The target is a bacterial VOC family protein.

Target sequence: MKNLSQVDHVAIQTTNIKSTISWYENYFSCEIIFEDKTWALLKFKNINIALVNPNEHPPHIAFKVDNIFEHGKPSTHRDGVNYIYKKDDFGNVFELVENIKI

Starting minibinder sequence: SIEIIMKELREMSRFLRRATRETQAELRRVERAQEAAKKKKKKGKGKEAQAALEALAKALDDVKLPIFIMLRLLDSLLQ

Modelled complex:
Amino acid sequence: MKNLSQVDHVAIQTTNIKSTISWYENYFSCEIIFEDKTWALLKFKNINIALVNPNEHPPHIAFKVDNIFEHGKPSTHRDGVNYIYKKDDFGNVFELVENIKI
Amino acid sequence: SIEIIMKELREMSRFLRRATRETQAELRRVERAQEAAKKKKKKGKGKEAQAALEALAKALDDVKLPIFIMLRLLDSLLQ
């Protein structure tokens, strides 16, 4: 089998982070990995879902990469993770996030 | 043994996810106390209490990122 790429998370937009967390926690079984006023990350069994403010981020799917500098000049999230936003040829926004090296 | 180490890593992850929930719950309690204090005109001693609430809210908010970084590291090790 081919060595497949890995999705890091799916990001959806909300104007109310706290209320959206409550909605997803009531409807599904998930755990909060991070929450502040501008974004949150919910852990599900097989994937994480990010909740993002529409003013700051479009909806997107994030993919893990090993060497992010091969893809361009990264920015850095507050947690120290390097990332790059890109568009595919069809107008979809996606994010590259650098794998944590151990 | 690898099995013992993996078990310990999973327990640490569960602990940190619980700590995340409890930190958020305490932060919400502190924020409600701040709002209640603003709506009441109880001055006199309110300045020190309000400063203490602000310091507590900042401390609770400040621990969220380190916990998240540890959770990301643990997830990487558990794969």

Every structure and change in binding described here comes from a computational model, and none has been observed experimentally.

## Round 1

Problem: What happens when the binder takes Q24R in its first helix, with L65G and I69W in its second?

Solution: Predicted affinity is higher, and this variant becomes the incumbent. Q24 merely rested against target E35, whereas R24 forms salt bridges with target E25 and E35 and lies against I32. G65 gives up leucine's contacts with target R78 and D79. Position 69 moves from target D79 to I100, a plausible hydrophobic partner for tryptophan. No substitution can be credited separately.

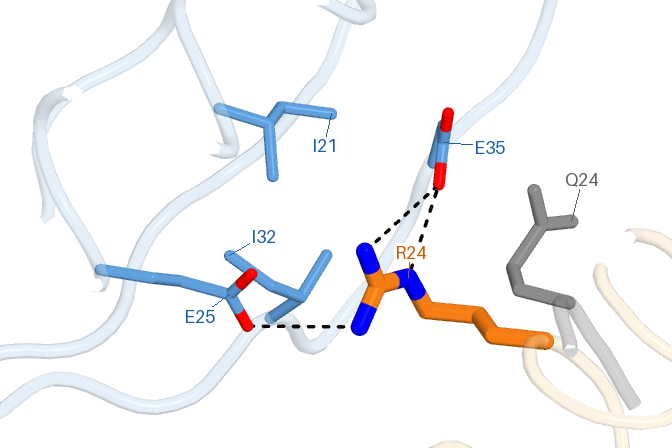
Q24R beside target I21, E25, I32 and E35, with the old side chain gray, the new one orange and target residues blue. Throughout, dashed lines are the polar contacts of just the one model drawn; only those that persist from model to model count as bonds in the text.

## Round 2

Problem: How do R72G and L73Y, neighbors in the second helix, affect the incumbent?

Solution: They are predicted to destabilize the complex greatly, leaving no reliable binding pose. R72 paired with target D8 and touched V81 and I100, which glycine has no side chain to do. Tyrosine may also fit poorly where L73 met target I100 and I102.

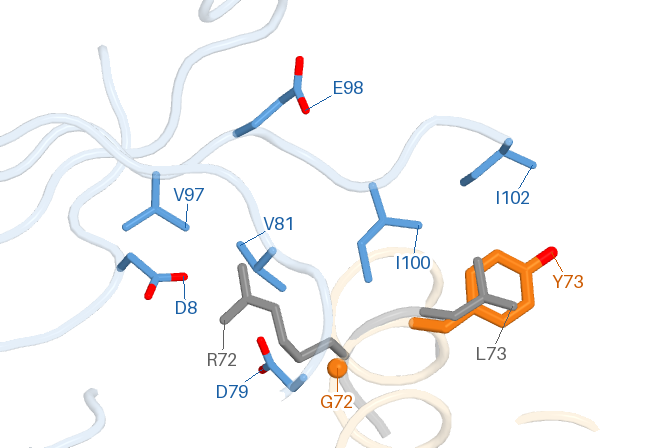
R72G and L73Y overlaid on the earlier pose, near target D8, V81, I100 and I102.

## Round 3

Problem: What follows from K64Q and W69M in the same helix?

Solution: The calculation strongly disfavors the pair and cannot place the binder with confidence. K64 lay against target F34 and hydrogen-bonded to the backbone of E35, while W69 covered target I100. Losing the lysine's charge, the broad ring or both could be responsible.

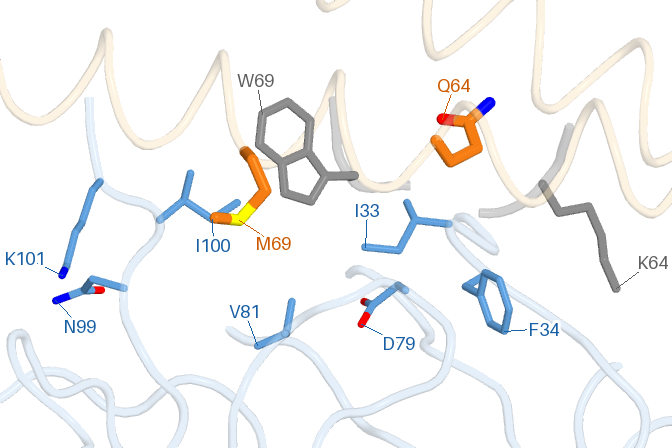
K64Q and W69M overlaid on the earlier pose, near target F34 and I100.

## Round 4

Problem: What is the effect of T20N together with F68A?

Solution: The predicted effect is positive, and both enter the incumbent. T20 leaned on target I33; N20 hydrogen-bonds to the backbone of target I32 and I33, as suits an amide beside a strand. A68 keeps phenylalanine's contacts with target I33 and F34 but loses W39, L41 and D79. The smaller residue may let the helix settle differently, since binder K64 now pairs with target D36 and binder D61 hydrogen-bonds to the backbone of target R78.

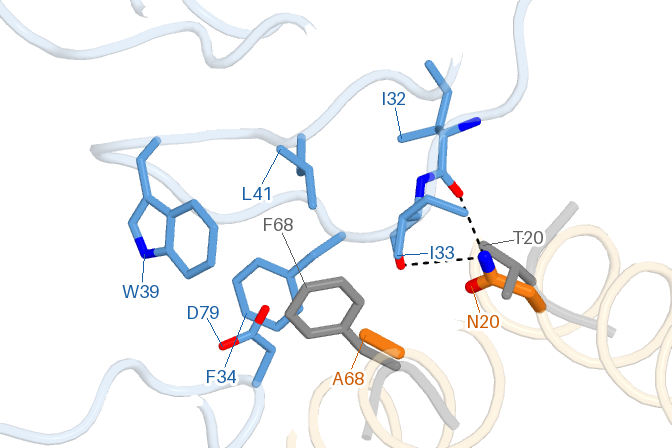
T20N and F68A with target I32, I33, F34, W39, L41 and D79.

## Round 5

Problem: How does the first helix respond to R17G and R24M?

Solution: Predicted affinity is essentially unchanged, so the incumbent stays. G17 loses the salt bridge to target E31. M24 still touches target I32 but cannot pair with E25 or E35. The contacts do not explain why losing these charge pairs costs so little.

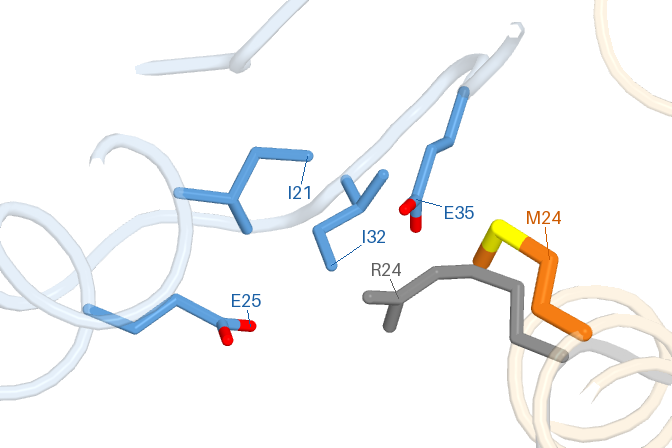
R24M with target I21, E25, I32 and E35.

## Round 6

Problem: What do K45G in the binder's loop and D61S and L71I in its second helix do?

Solution: Predicted affinity is lower, and the variant is set aside. Position 45 has no lasting target contact either way, and position 71 only grazes target I33. The likeliest cause is S61, which loses aspartate's salt bridge and backbone hydrogen bond to target R78. Binder K64 also loses its pairing with target D36.

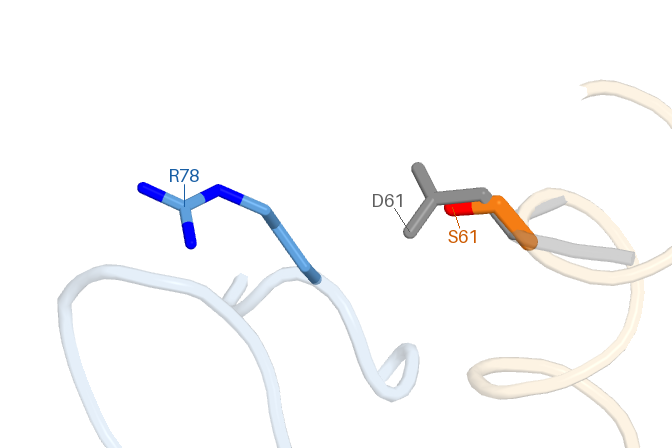
D61S beside target R78.

## Round 7

Problem: How does the binder fare with N20F, E31S and W69M?

Solution: The predicted effect is strongly negative, with no dependable pose. Phenylalanine's side chain cannot reproduce the hydrogen bonds from N20 to the target strand, and methionine replaces a ring that lay across target D79, G80 and I100. Binder E31 only brushed target K18, making it a less likely cause.

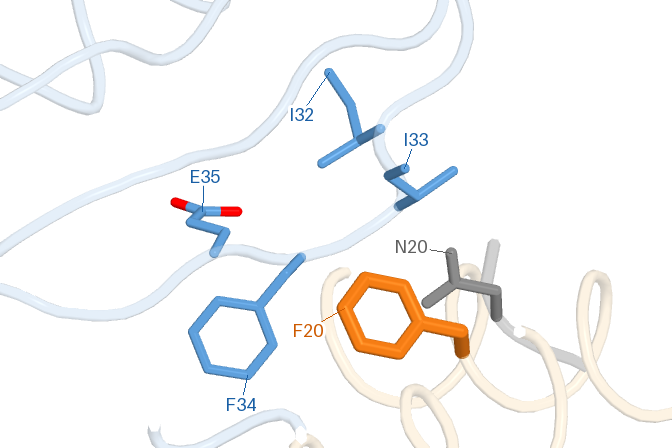
N20F with target I32, I33, F34 and E35.

## Round 8

Problem: What comes of combining R17N, A68P and R72I?

Solution: The combination is heavily disfavored by the calculation, and its placement is uncertain. Neither asparagine nor isoleucine can keep the salt bridges from R17 to target E31 and from R72 to target D8 and D79. Proline, lacking a backbone amide hydrogen, may also distort the helix where A68 meets target I33 and F34.

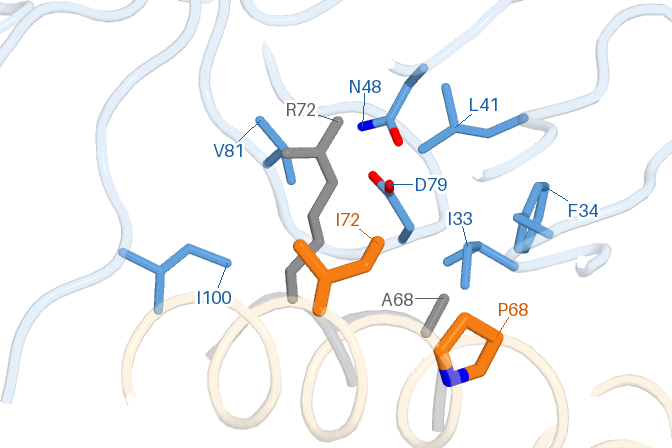
A68P and R72I overlaid on the earlier pose, near target I33, F34, D79 and V81.

## Round 9

Problem: What happens with R24K in the first helix and S76D in the second?

Solution: Predicted affinity is much lower, and no convincing pose emerges. Lysine retains the charge R24 offered target E25 and E35, and even methionine was tolerated here in round 5. Suspicion therefore falls on D76, which puts a charge where serine skimmed the hydrophobic target I100, though it is not tested alone.

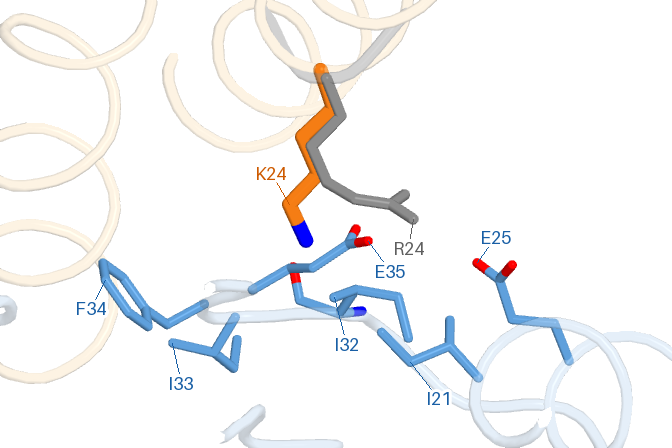
R24K overlaid on the earlier pose, near target E25, I32 and E35.

## Round 10

Problem: How does the calculation judge K64R and D75N?

Solution: It disfavors them, and the incumbent stands. R64 keeps the hydrogen bond to the backbone of target E35 but loses lysine's contact with F34 and salt bridge to D36. N75 still touches target K43, without aspartate's charge pairing. Similar side chains evidently need not make the same contacts.

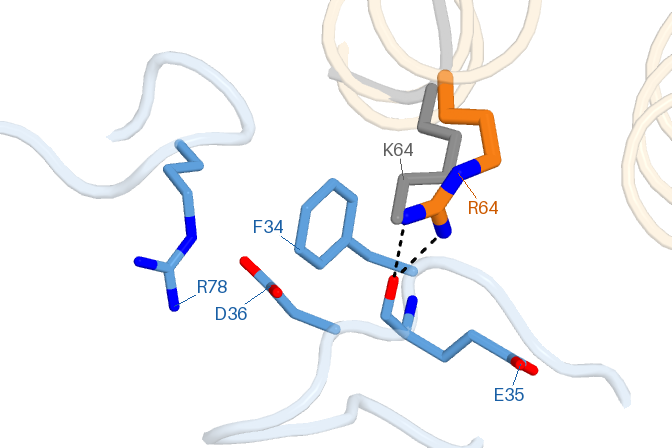
K64R with target F34, E35, D36 and R78.

## Round 11

Problem: What do the binder substitutions R28H, E35D and S76V bring?

Solution: Together they are predicted to stabilize the complex, and all are carried forward. R28 had no persistent contact, but H28 hydrogen-bonds to target K18 and E35. Where serine skimmed target I100, V76 settles against I102, suggesting that this loop suits a nonpolar partner. Binder position 35 stays out of contact, and binder R72 loses its bridge to target D79.

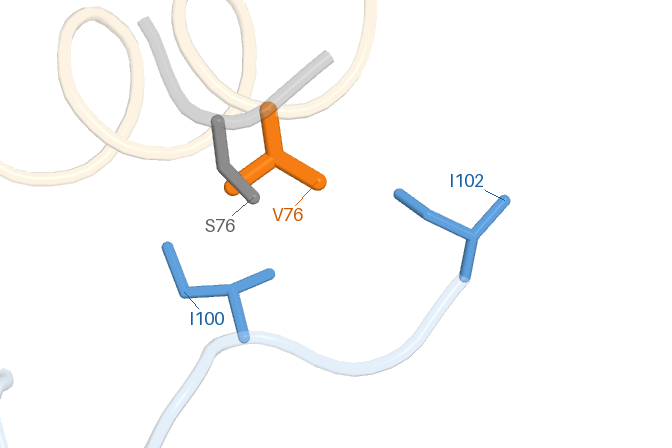
S76V with target I100 and I102.

## Round 12

Problem: What results when K64R is paired with A68P?

Solution: The predicted effect is negative and large. R64 again loses target F34 and D36. P68 keeps alanine's contacts with target I33 and F34 and adds D79, yet binder D61 loses its hydrogen bond to the backbone of target R78. The penalty exceeds that of round 10, plausibly because proline strains the helix.

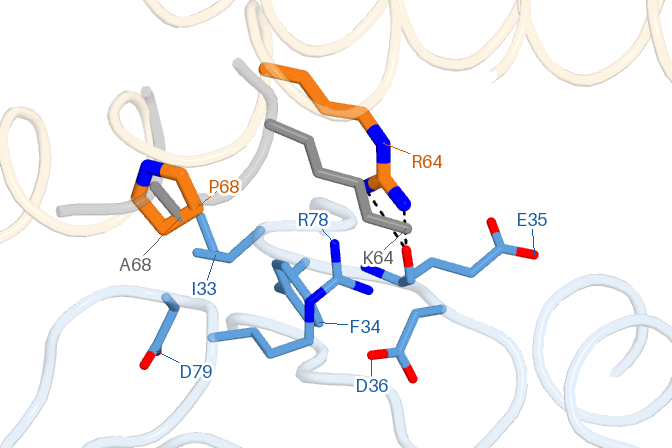
K64R and A68P with target I33, F34, E35, D36, R78 and D79.

## Round 13

Problem: Where do R24E, E31K and R72K leave the binder?

Solution: Predicted affinity falls sharply, and the model settles on no trustworthy pose. E24 would face the acidic target E25 and E35, and K31 would face target K18, turning salt bridges into likely repulsions. K72 keeps its charge but may not match arginine's fit against target D8, V81 and I100.

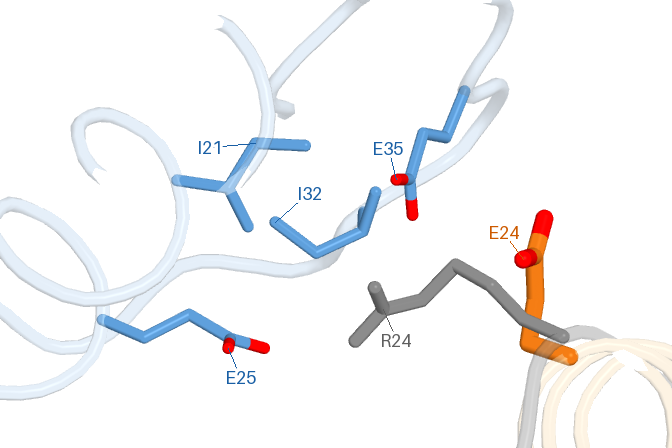
R24E overlaid on the earlier pose, near target E25, I32 and E35.

## Round 14

Problem: What is the outcome of R17L with L77A?

Solution: The pair is predicted to destabilize the complex severely, leaving the pose unresolved. Leucine cannot form the salt bridge from R17 to target E31, but round 5 lost that bridge at little apparent cost. Shortening L77, which rested on target I102, may matter more, although a poor fit for L17 remains possible.

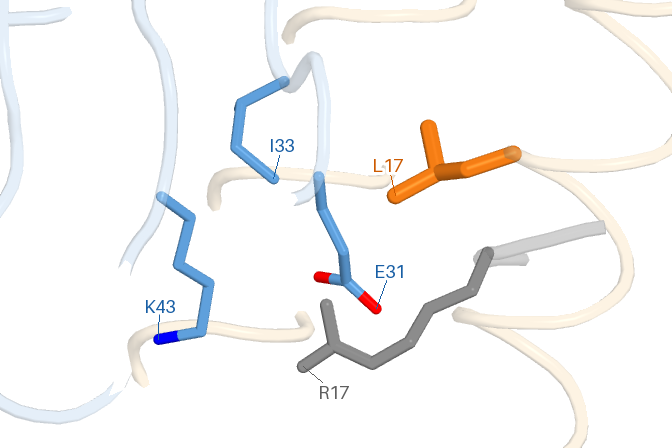
R17L overlaid on the earlier pose, near target E31, I33 and K43.

## Round 15

Problem: How do R17Y and R32D in the first helix compare with the incumbent?

Solution: The calculation favors them, and they are kept. R17 paired with target E31 but sat near the like-charged K43. Y17 lies against target E31, I33 and K43, probably helping by adding surface and removing repulsion. Binder R21 now supplies a salt bridge to target E31. D32 only grazes target K18, where arginine had no stable contact.

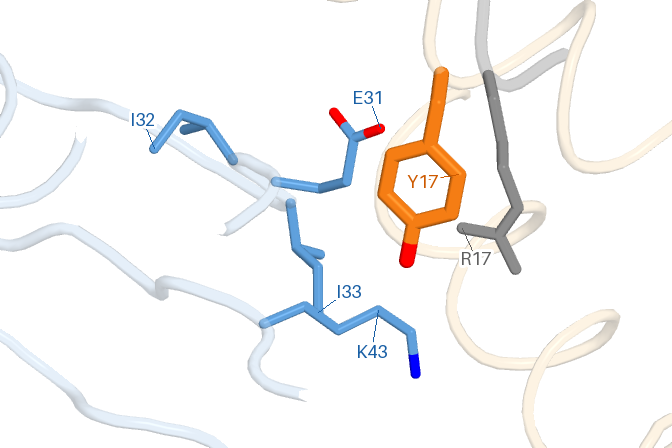
R17Y with target E31, I32, I33 and K43.

## Round 16

Problem: What happens with Y17R and W69I, which restore two starting residues?

Solution: Predicted affinity is lower, so neither is adopted. R17 regains its bridge to target E31 but loses tyrosine's packing on I33 and K43. I69 touches target D79 and G80, missing V81 and I100, which tryptophan reached. Binder L73 also loses target I100. Either ring, or both, may account for the difference.

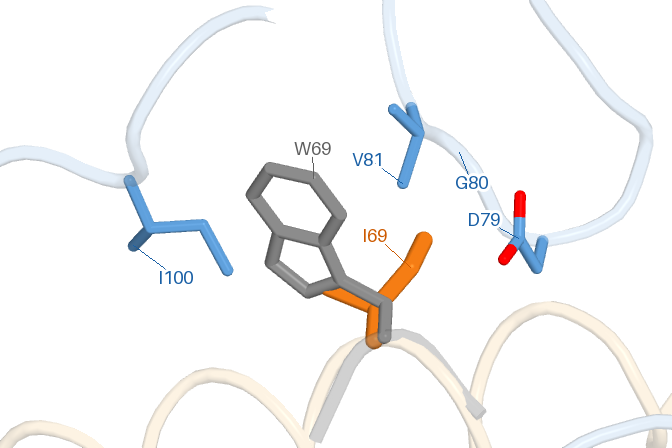
W69I with target D79, G80, V81 and I100.

## What the predictions favor

The best design comes from round 15, with a confidently modelled interface and much higher predicted affinity than the start.

Final sequence: SIEIIMKELREMSRFLYRANRETRAELHRVEDAQDAAKKKKKKGKGKEAQAALEALAKALDDVKGPIAWMLRLLDVLLQ

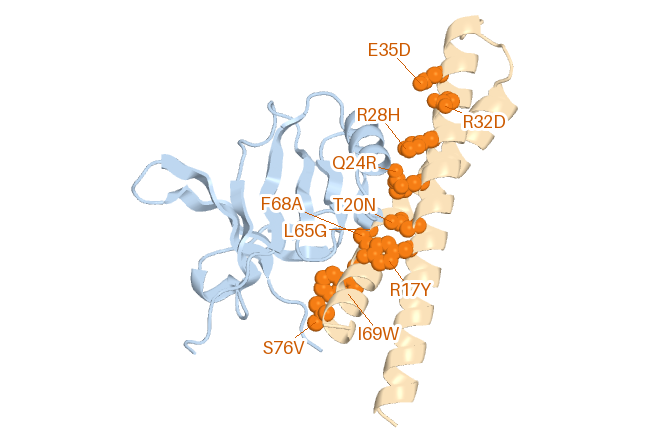
The final complex, with the target pale blue, the binder pale orange and side chains that differ from the start as orange spheres.

Because substitutions come in groups, these preferences are inferences. Along the target strand from E31 to E35, the predictions favor an aromatic ring at binder position 17, an amide at 20 for backbone hydrogen bonds, and histidine at 28. Arginine suits 24, though methionine appears tolerated.

On the second helix, they favor a small residue at 68, tryptophan at 69, and nonpolar side chains at 73, 76 and 77 against target I100 and I102. Charges work as matched pairs: binder D61 with target R78, binder K64 with target D36, binder R72 with target D8 and D79, and binder D75 with target K43.

The calculations argue against proline at binder position 68, acids at 24 or 76, and smaller residues at 69 or 77. Every variant replacing K64 or R72 is disfavored, even when the positive charge is preserved.